Fitting a nanobody to ribosome hibernation promoting factor

How can a binder grip a surface where acidic and basic side chains sit side by side, mixed with aromatic and aliphatic ones? Charged groups give up favorable contact with water when they are covered, and a charge that attracts one neighbor may repel the next. That is the problem posed by this largely helical site on ribosome hibernation promoting factor from Lentisphaerota.

The target sequence, possibly one domain of the protein, is: MEIIVSGRHFTVTNELKSHVEDKLNAILSDKHLKISSVRVVLSVEKNRSQAEIVVNGKNLSFEADHDAYDMYEAIDKTVLKIEHQLSKRVDKLQDHHKKDSKPVLAEEATEEAAD

The starting nanobody, 126 residues long, is: DVQLVESGGGLVQAGGSLRLSCAASGFTISDYSMYWGRQAPGKGREWVSGIYADDGTIAYASSVKGRFTISRDNAKNTLYLQMNNLKPEDTALYYCVKAGQPPGGGGLSLEDYYYWGQGTQVTVSS

A model of the two together, with the target as the first chain:
């Protein structure tokens, strides 16, 4: 998984980059997810800070953003939004895997048809 | 004017505990996001823990989660960091940080919008 952090209208410090990476690795380390890239854009405009996160992988794409006066708050709240979307996708993948592992759906229909 | 005065640092053996305090003046601490940061010798600054202004959400760096507890006393306008099970890697100058609003204009460093104290030294011996 490659995490790319860039700044719009300011220079992203190593401190901010490390914070973003720490938070994203905490939620994206699941080996069942085939995440190829994560792009983070941090912006500061007047009295607003914004974090935008785009997650791409095999058959998945998430994106979120959040504005706050504080950049660390913007980052953390955006990561929470990604985590929420991620949880829903993991549930769907497990349901899909569960559906694939039950090829006897035709047999279940046979059971009900025998009714 | 904004002032942040850190205290409570010192020398402690590995496994020990310290409680840092940050006395704030010139603003009401509960109105702003507040952080602890640290800088180890020869390294850049690291965000350690924060309390966010909007809902009081608390966050920690993964390296300190479970060992450090951030808190504040609004009546005393004071921020705290309880540090337990200290490790030599925690040796650093610890800073109290107040988030501010950017004054406007592009191209400024993010650090221009944050207020930093002078720090209190924490040294953890093995």
């Amino acid at each position: 998984m490659e995490i790319i952090v860039s700044g719009r209208h300011f220079t992203v410090t190593n401190e901010l980059k490390s914070h973003v990476e720490d938070k994203l690795n905490a939620i994206l380390s699941d080996k069942h997810l085939k995440i190829s890239s994560v792009r983070v854009v941090l912006s500061v405009e007047k009295n607003r800070s914004q974090a935008e996160i785009v997650v791409n992988g095999k058959n998945l794409s998430f994106e979120a953003d959040h504005d706050a006066y504080d950049m660390y708050e913007a980052i953390d709240k955006t990561v929470l939004k990604i985590e929420h979307q991620l949880s829903k996708r993991v549930d769907k993948l497990q349901d899909h895997h569960k559906k694939d592992s039950k090829p006897v759906l035709a047999e279940e229909a046979t059971e009900e048809a025998a009714d | 004017d904004v002032q942040l005065v850190e205290s409570g640092g010192g020398l402690v053996q590995a496994g020990g505990s310290l409680r840092l305090s940050c006395a704030a003046s010139g603003f009401t601490i509960s109105d702003y996001s507040m952080y602890w940061g640290r800088q180890a010798p020869g390294k850049g600054r690291e965000w350690v823990s924060g309390i966010y202004a909007d809902d009081g959400t608390i966050a920690y760096a993964s390296s300190v989660k479970g060992r450090f507890t951030i808190s504040r006393d609004n009546a005393k306008n004071t921020l705290y960091l309880q540090m337990n099970n200290l490790k030599p890697e925690d040796t650093a100058l610890y800073y109290c940080v107040k988030a501010g609003q950017p004054p406007g204009g592009g191209g400024l460093s993010l650090e221009d919008y944050y207020y930093w104290g002078q720090g209190t030294q924490v040294t953890v011996s093995s």

Every structure and outcome here is a computer prediction, untested by experiment. Residues are numbered sequentially along each chain, with no antibody numbering scheme. Every change is in the binder, and each mutant is made from and compared with the current lead, the best design so far.

At the start, the binder's CDR1 loop meets target D70 and Y72, and CDR2 lies against the helix carrying Y72, E73, D76 and K77. CDR3 reaches target H9, F10, V44, N47 and Y69, while the framework rests on H19, D22 and K23 of another helix.

What happens with Y to R at position 35 in CDR1, plus Q to P at position 101 and G to P at position 107 in CDR3?

Result: Binding is predicted to strengthen, and this mutant becomes the current lead. The binder shifts on the target. R35 still packs against target Y72 but lacks the tyrosine's hydrogen bond to D70. P101 keeps target Y69 and gives up N47, P107 loses the backbone hydrogen bond to H9, and binder P102 leaves V44. These losses do not explain the gain. The prolines may stiffen CDR3, but no single change can be credited.

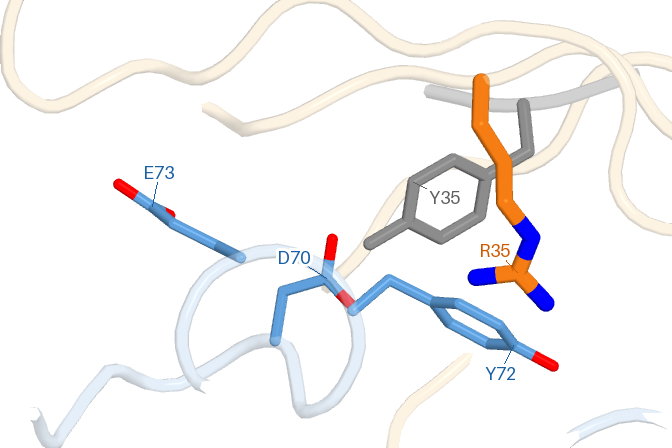
Y to R at position 35 near target D70, Y72 and E73, with the old side chain gray, the new one orange and target residues blue. In every panel, a dashed line is a polar contact in that particular model; some don't hold up in repeat predictions, and the text doesn't count them.

What does A to K at position 59 in CDR2 do?

Result: It is predicted to weaken binding greatly. The alanine only grazes target K23 and D76, and with lysine no reliable binding arrangement emerges. A long, positive side chain may be too crowded here, or repelled by K23.

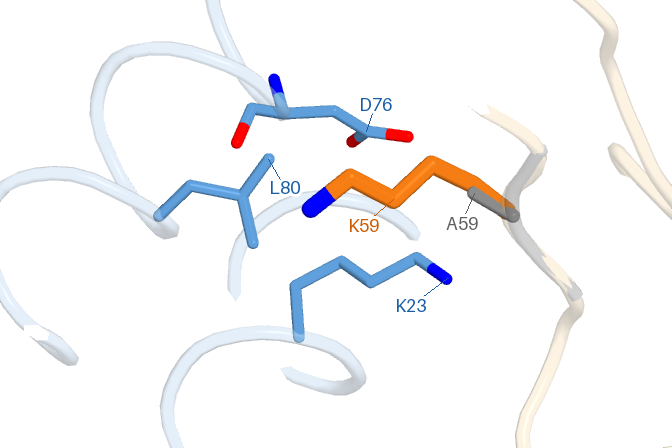
A to K at position 59, with target K23, D76 and L80.

How does the binder respond to S to L at position 33 in CDR1, with Y to R at position 52 and D to E at position 54 in CDR2?

Result: Predicted binding is much weaker, and the complex cannot be modelled with confidence. In the current lead, S33 touches target D70 and hydrogen bonds to E73, which leucine's side chain cannot do. Binder Y52 packs along target Y72, E73 and D76, hydrogen bonding to D76 and the Y72 backbone. Losing either residue could be costly.

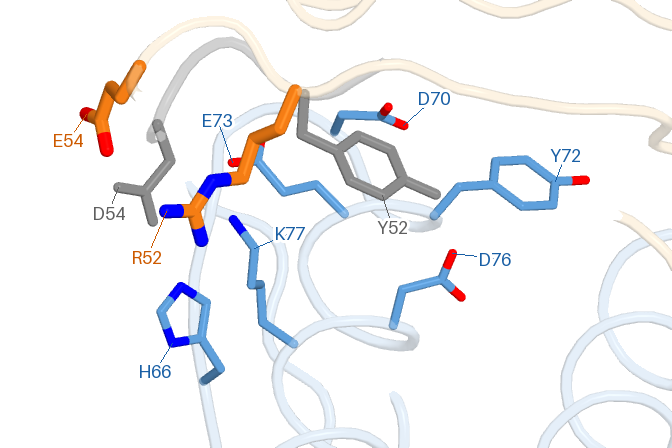
Y to R at position 52 and D to E at position 54, near target Y72, E73, D76 and K77.

What about D to E at position 54 alone?

Result: The change is predicted to strengthen binding, and E54 is carried forward. Like the aspartate, it makes a backbone hydrogen bond to target E73 and sits near that residue's negative charge. One extra methylene, however, lets it hydrogen bond to target H66 and form a salt bridge with K77. The added reach probably explains the gain, and suggests that the previous mutant suffers from its other changes.

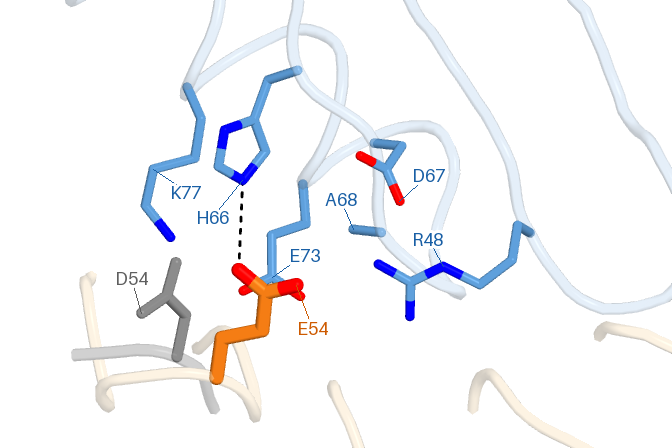
D to E at position 54, with target H66, E73 and K77.

What follows from R to K at position 35, Y to F at position 52 and D to E at position 55?

Result: Together they are predicted to weaken binding sharply, leaving the binder's placement uncertain. In the current lead, R35 packs on target Y72, the Y52 hydroxyl can bond to D76, and D55 pairs with K77. Phenylalanine lacks that hydroxyl, and the other changes keep the charge but alter its geometry. Any of them could contribute.

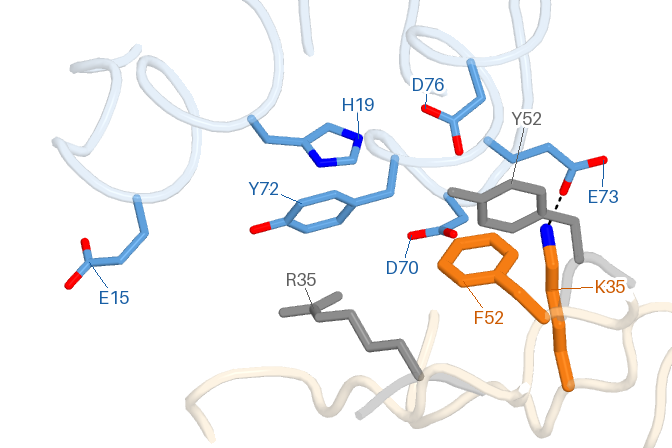
Y to F at position 52 and R to K at position 35, near target D70, Y72, E73 and D76.

How does Y to I at position 52 fare with L to F at position 108 in CDR3?

Result: A large drop in binding is predicted, with no dependable model of the complex. Binder L108 has no lasting target contact to lose, so suspicion falls on position 52. Isoleucine offers the target helix neither a flat ring nor a hydroxyl.

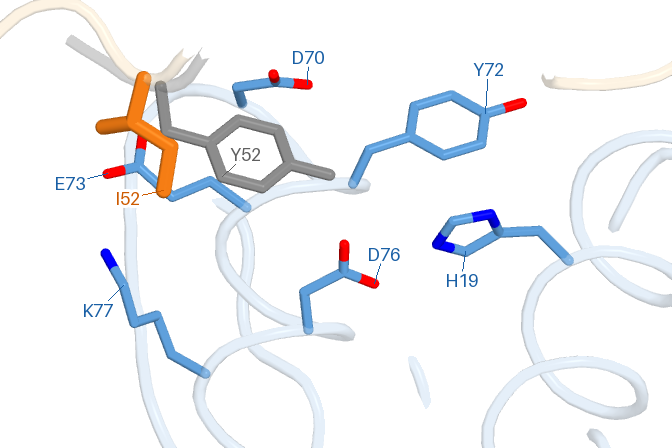
Y to I at position 52, with target Y72, E73 and D76.

What is the effect of R to K at position 35 by itself?

Result: This is predicted to weaken binding. Arginine packs against target Y72, whereas lysine only brushes it. Both are positive, so the difference probably lies in the longer reach and flat guanidinium group of arginine, which suit an aromatic neighbor.

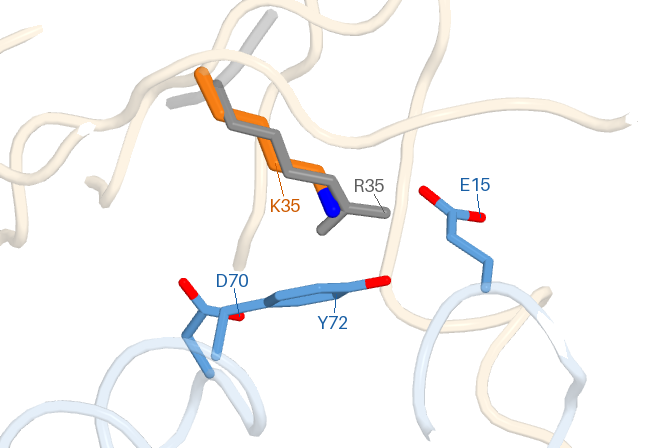
R to K at position 35, with target E15, D70 and Y72.

What comes of S to Y at position 33, E to G at position 54 and G to E at position 100 in CDR3?

Result: The mutant is predicted to bind far more weakly. Y33 packs on target D70 and Y72 but lacks the serine's hydrogen bond to E73. G54 keeps none of the glutamate's bonds to target H66, E73 and K77, while position 100 skims Y69 before and after. The added packing apparently cannot repay the lost polar bonds.

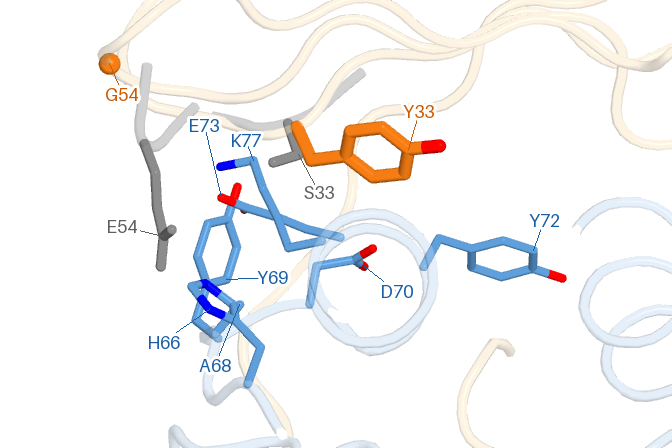
S to Y at position 33 and E to G at position 54, near target H66, D70, Y72, E73 and K77.

What if the changes are E to K at position 54 and L to R at position 110 in CDR3?

Result: The pair is predicted to weaken binding severely. Lysine might seem a match for target E73, yet K54 finds no stable partner, and the bonds to H66 and K77 disappear. R110 packs on target V44, where leucine only lightly touches F10 and V44, but it brings charge to a nonpolar patch. Both changes are plausible causes.

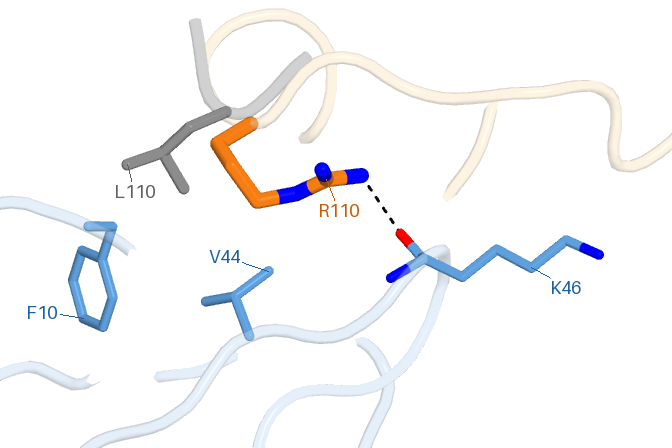
L to R at position 110, with target F10, V44 and K46.

How do T to L at position 57 in CDR2 and Y to S at position 113 in CDR3 affect the complex?

Result: Stronger binding is predicted, and both changes enter the current lead. Threonine packs only on target K77, while leucine also reaches L80, a good nonpolar match. S113 gives up the tyrosine's faint contacts with target N47, Y69 and D70. Elsewhere, binder Y52 regains its hydrogen bond to the target Y72 backbone, and L110 settles against V44. L57 is an attractive explanation, though its effect is not isolated.

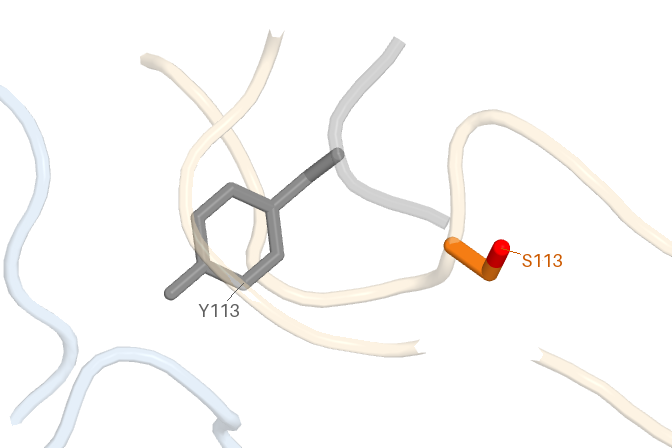
Y to S at position 113, with no target residue close enough to be drawn.

What does Y to N at position 52 do on its own?

Result: This single change is predicted to weaken binding greatly. Asparagine packs only on target E73, losing the contacts with Y72 and D76. The binder shifts: S33 and A53 gain hydrogen bonds to target D70 and E73, but framework R45 loses its salt bridge to E15 and W47 leaves K23. The tyrosine seems to help position the whole interface.

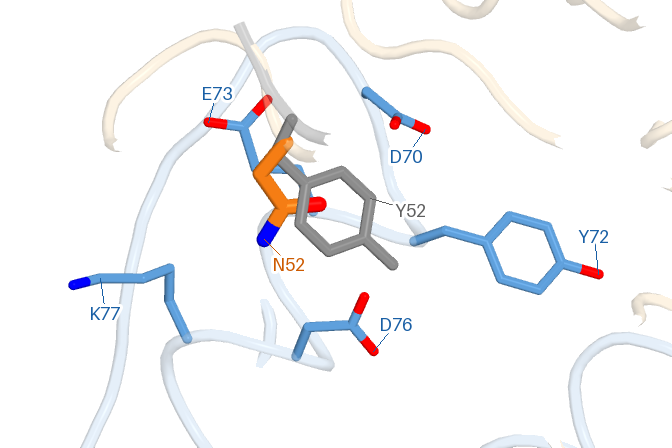
Y to N at position 52, with target Y72, E73 and D76.

What happens with G to S at position 105 and E to Q at position 111, both in CDR3?

Result: The prediction is weaker binding. Neither original residue holds steadily to the target; Q111 does not either, and S105 just grazes Y69. Yet the binder moves, R45 parts from target E15, and L110 leaves F10 and V44. The effect may be indirect, through the shape of the loop.

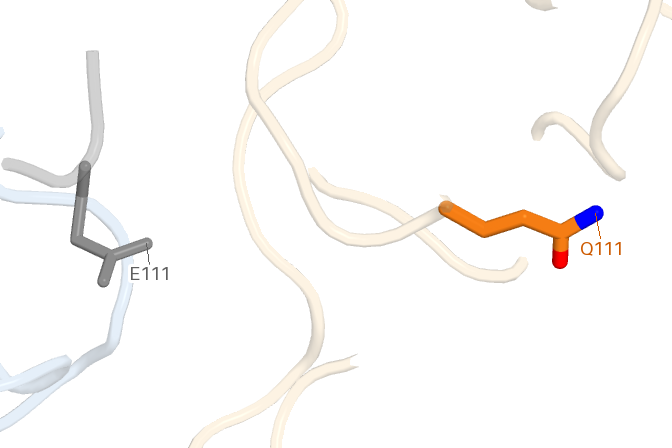
E to Q at position 111, with no target residue near enough to be shown.

How does the binder take Y to K at position 52, G to L at position 105 and L to I at position 108?

Result: These changes are predicted to weaken binding heavily, and no trustworthy complex forms in the model. Binder G105 has no persistent contact and L108 merely brushes target H9, so the likelier cause is position 52. Lysine could complement target E73 or D76 in charge, but it lacks the ring that lies along them.

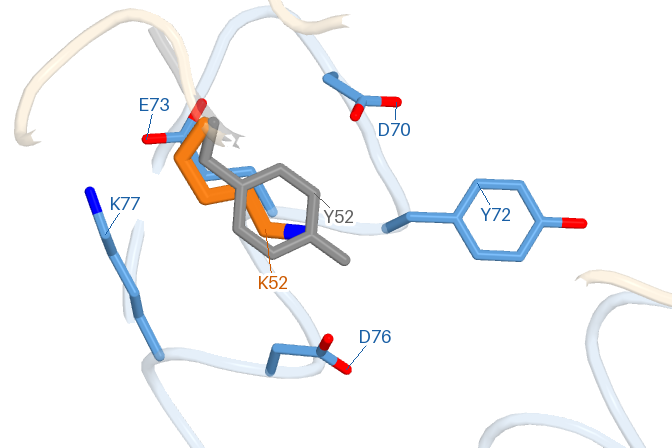
Y to K at position 52, with target Y72, E73 and D76.

What is the outcome of D to E at position 55, L to V at position 57 and L to M at position 110?

Result: Computed binding falls steeply. E55 loses the aspartate's salt bridge to target K77, and the shorter V57 keeps K77 but misses L80. M110 stays on target F10 while trading V44 for L16 and M71. New hydrogen bonds, from binder E54 to target K77 and from Y114 to the M71 backbone, evidently do not compensate. The CDR2 losses are a plausible cause.

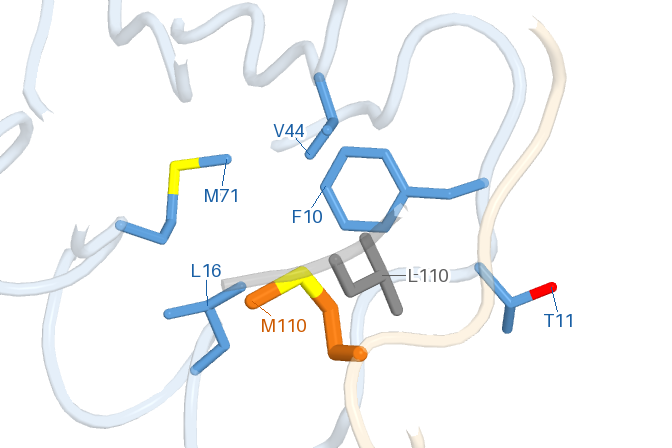
L to M at position 110, with target F10, L16, V44 and M71.

What do Y to D at position 52, G to D at position 106 and E to Y at position 111 do together?

Result: Binding is predicted to be far weaker, with no clear placement of the binder. Binder G106 and E111 have no steady partners in the current lead. Aspartate at position 52 removes the ring and would put a negative charge beside target E73 and D76, which is probably unfavorable.

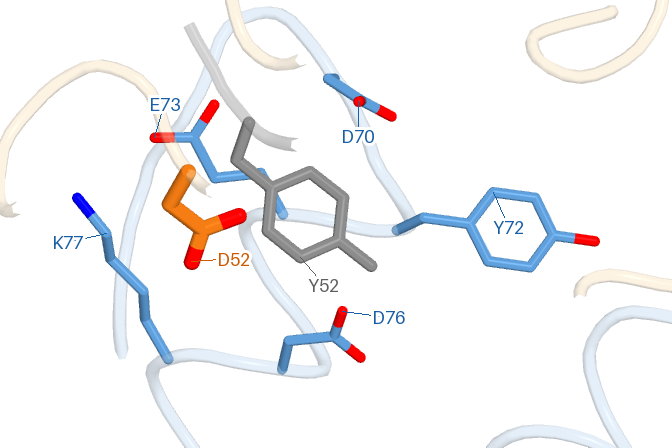
Y to D at position 52, with target Y72, E73 and D76.

What is the effect of G to Q at position 105 alone?

Result: Predicted binding is essentially unchanged, and the current lead keeps its glycine. Neither residue makes lasting contact with the target, although binder Y114 gains a hydrogen bond to the target M71 backbone. This position appears to have room for a polar side chain.

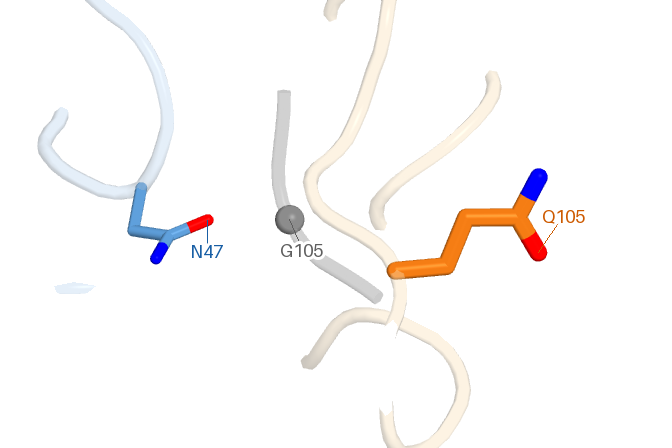
G to Q at position 105, with target N47.

What about Y to W at position 52, A to S at position 53 and G to V at position 105?

Result: The combination is predicted to weaken binding substantially. Tryptophan still packs on target Y72, E73 and D76, but the tyrosine's hydrogen bonds are gone. S53 gains a backbone hydrogen bond to target E73, which alanine hardly touches, and V105 grazes H9. Binder L57 loses both K77 and L80, so the larger ring may displace its neighbors, though the other changes could share responsibility.

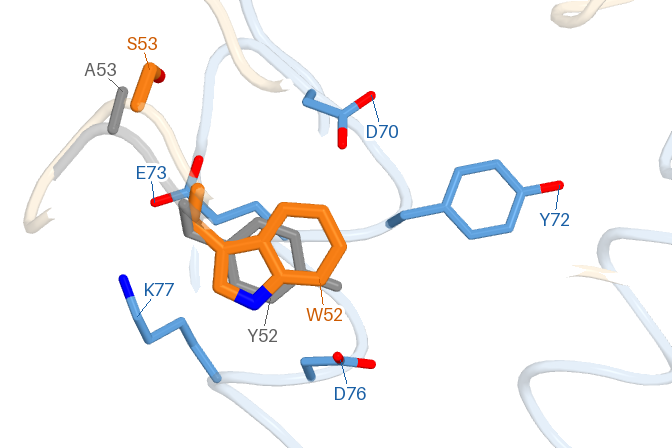
Y to W at position 52 and A to S at position 53, near target Y72, E73, D76 and K77.

The best design overall carries R35, E54, L57, P101, P107 and S113. It is predicted to bind far more strongly than the starting nanobody, and its interface is modelled with confidence.

Its sequence is: DVQLVESGGGLVQAGGSLRLSCAASGFTISDYSMRWGRQAPGKGREWVSGIYAEDGLIAYASSVKGRFTISRDNAKNTLYLQMNNLKPEDTALYYCVKAGPPPGGGPLSLEDSYYWGQGTQVTVSS

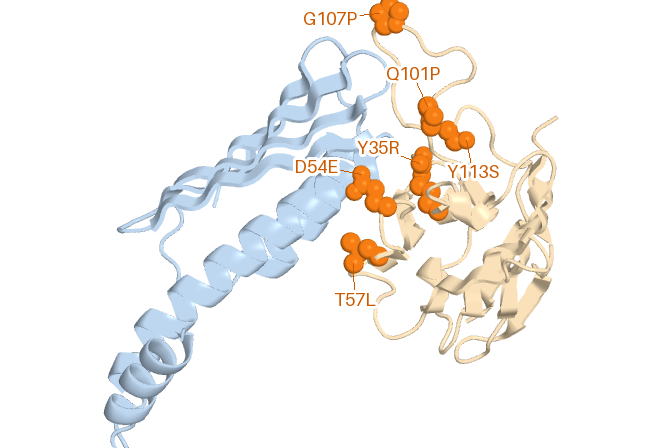
The final complex, with the target pale blue, the binder pale orange and side chains that differ from the start as orange spheres.

The predictions favor a binder centered on the target helix from Y72 to L80. Position 52 calls for tyrosine, whose ring packs along the helix and whose hydroxyl can bond to D76. Every mutant replacing it has much weaker predicted binding, though only asparagine is tried alone. Position 54 favors glutamate, long enough to reach target H66 and K77, and position 35 prefers arginine to lysine against Y72. With less direct evidence, the models favor a small polar serine at position 33 for target E73, aspartate at position 55 for K77, and leucine at position 57 for L80.

Around this core, binder R45 pairs with target E15, W47 covers H19, K23 and Y72, and Y60 and S62 hydrogen bond to K23 and D22. In CDR3, A99 rests on target D70, P101 on N47 and Y69, and L110 on the nonpolar F10 and V44. The predictions argue against lysine at position 59, against removing or reversing the charge at position 54, and against assuming that a similar side chain, or a change away from the contacts, is harmless.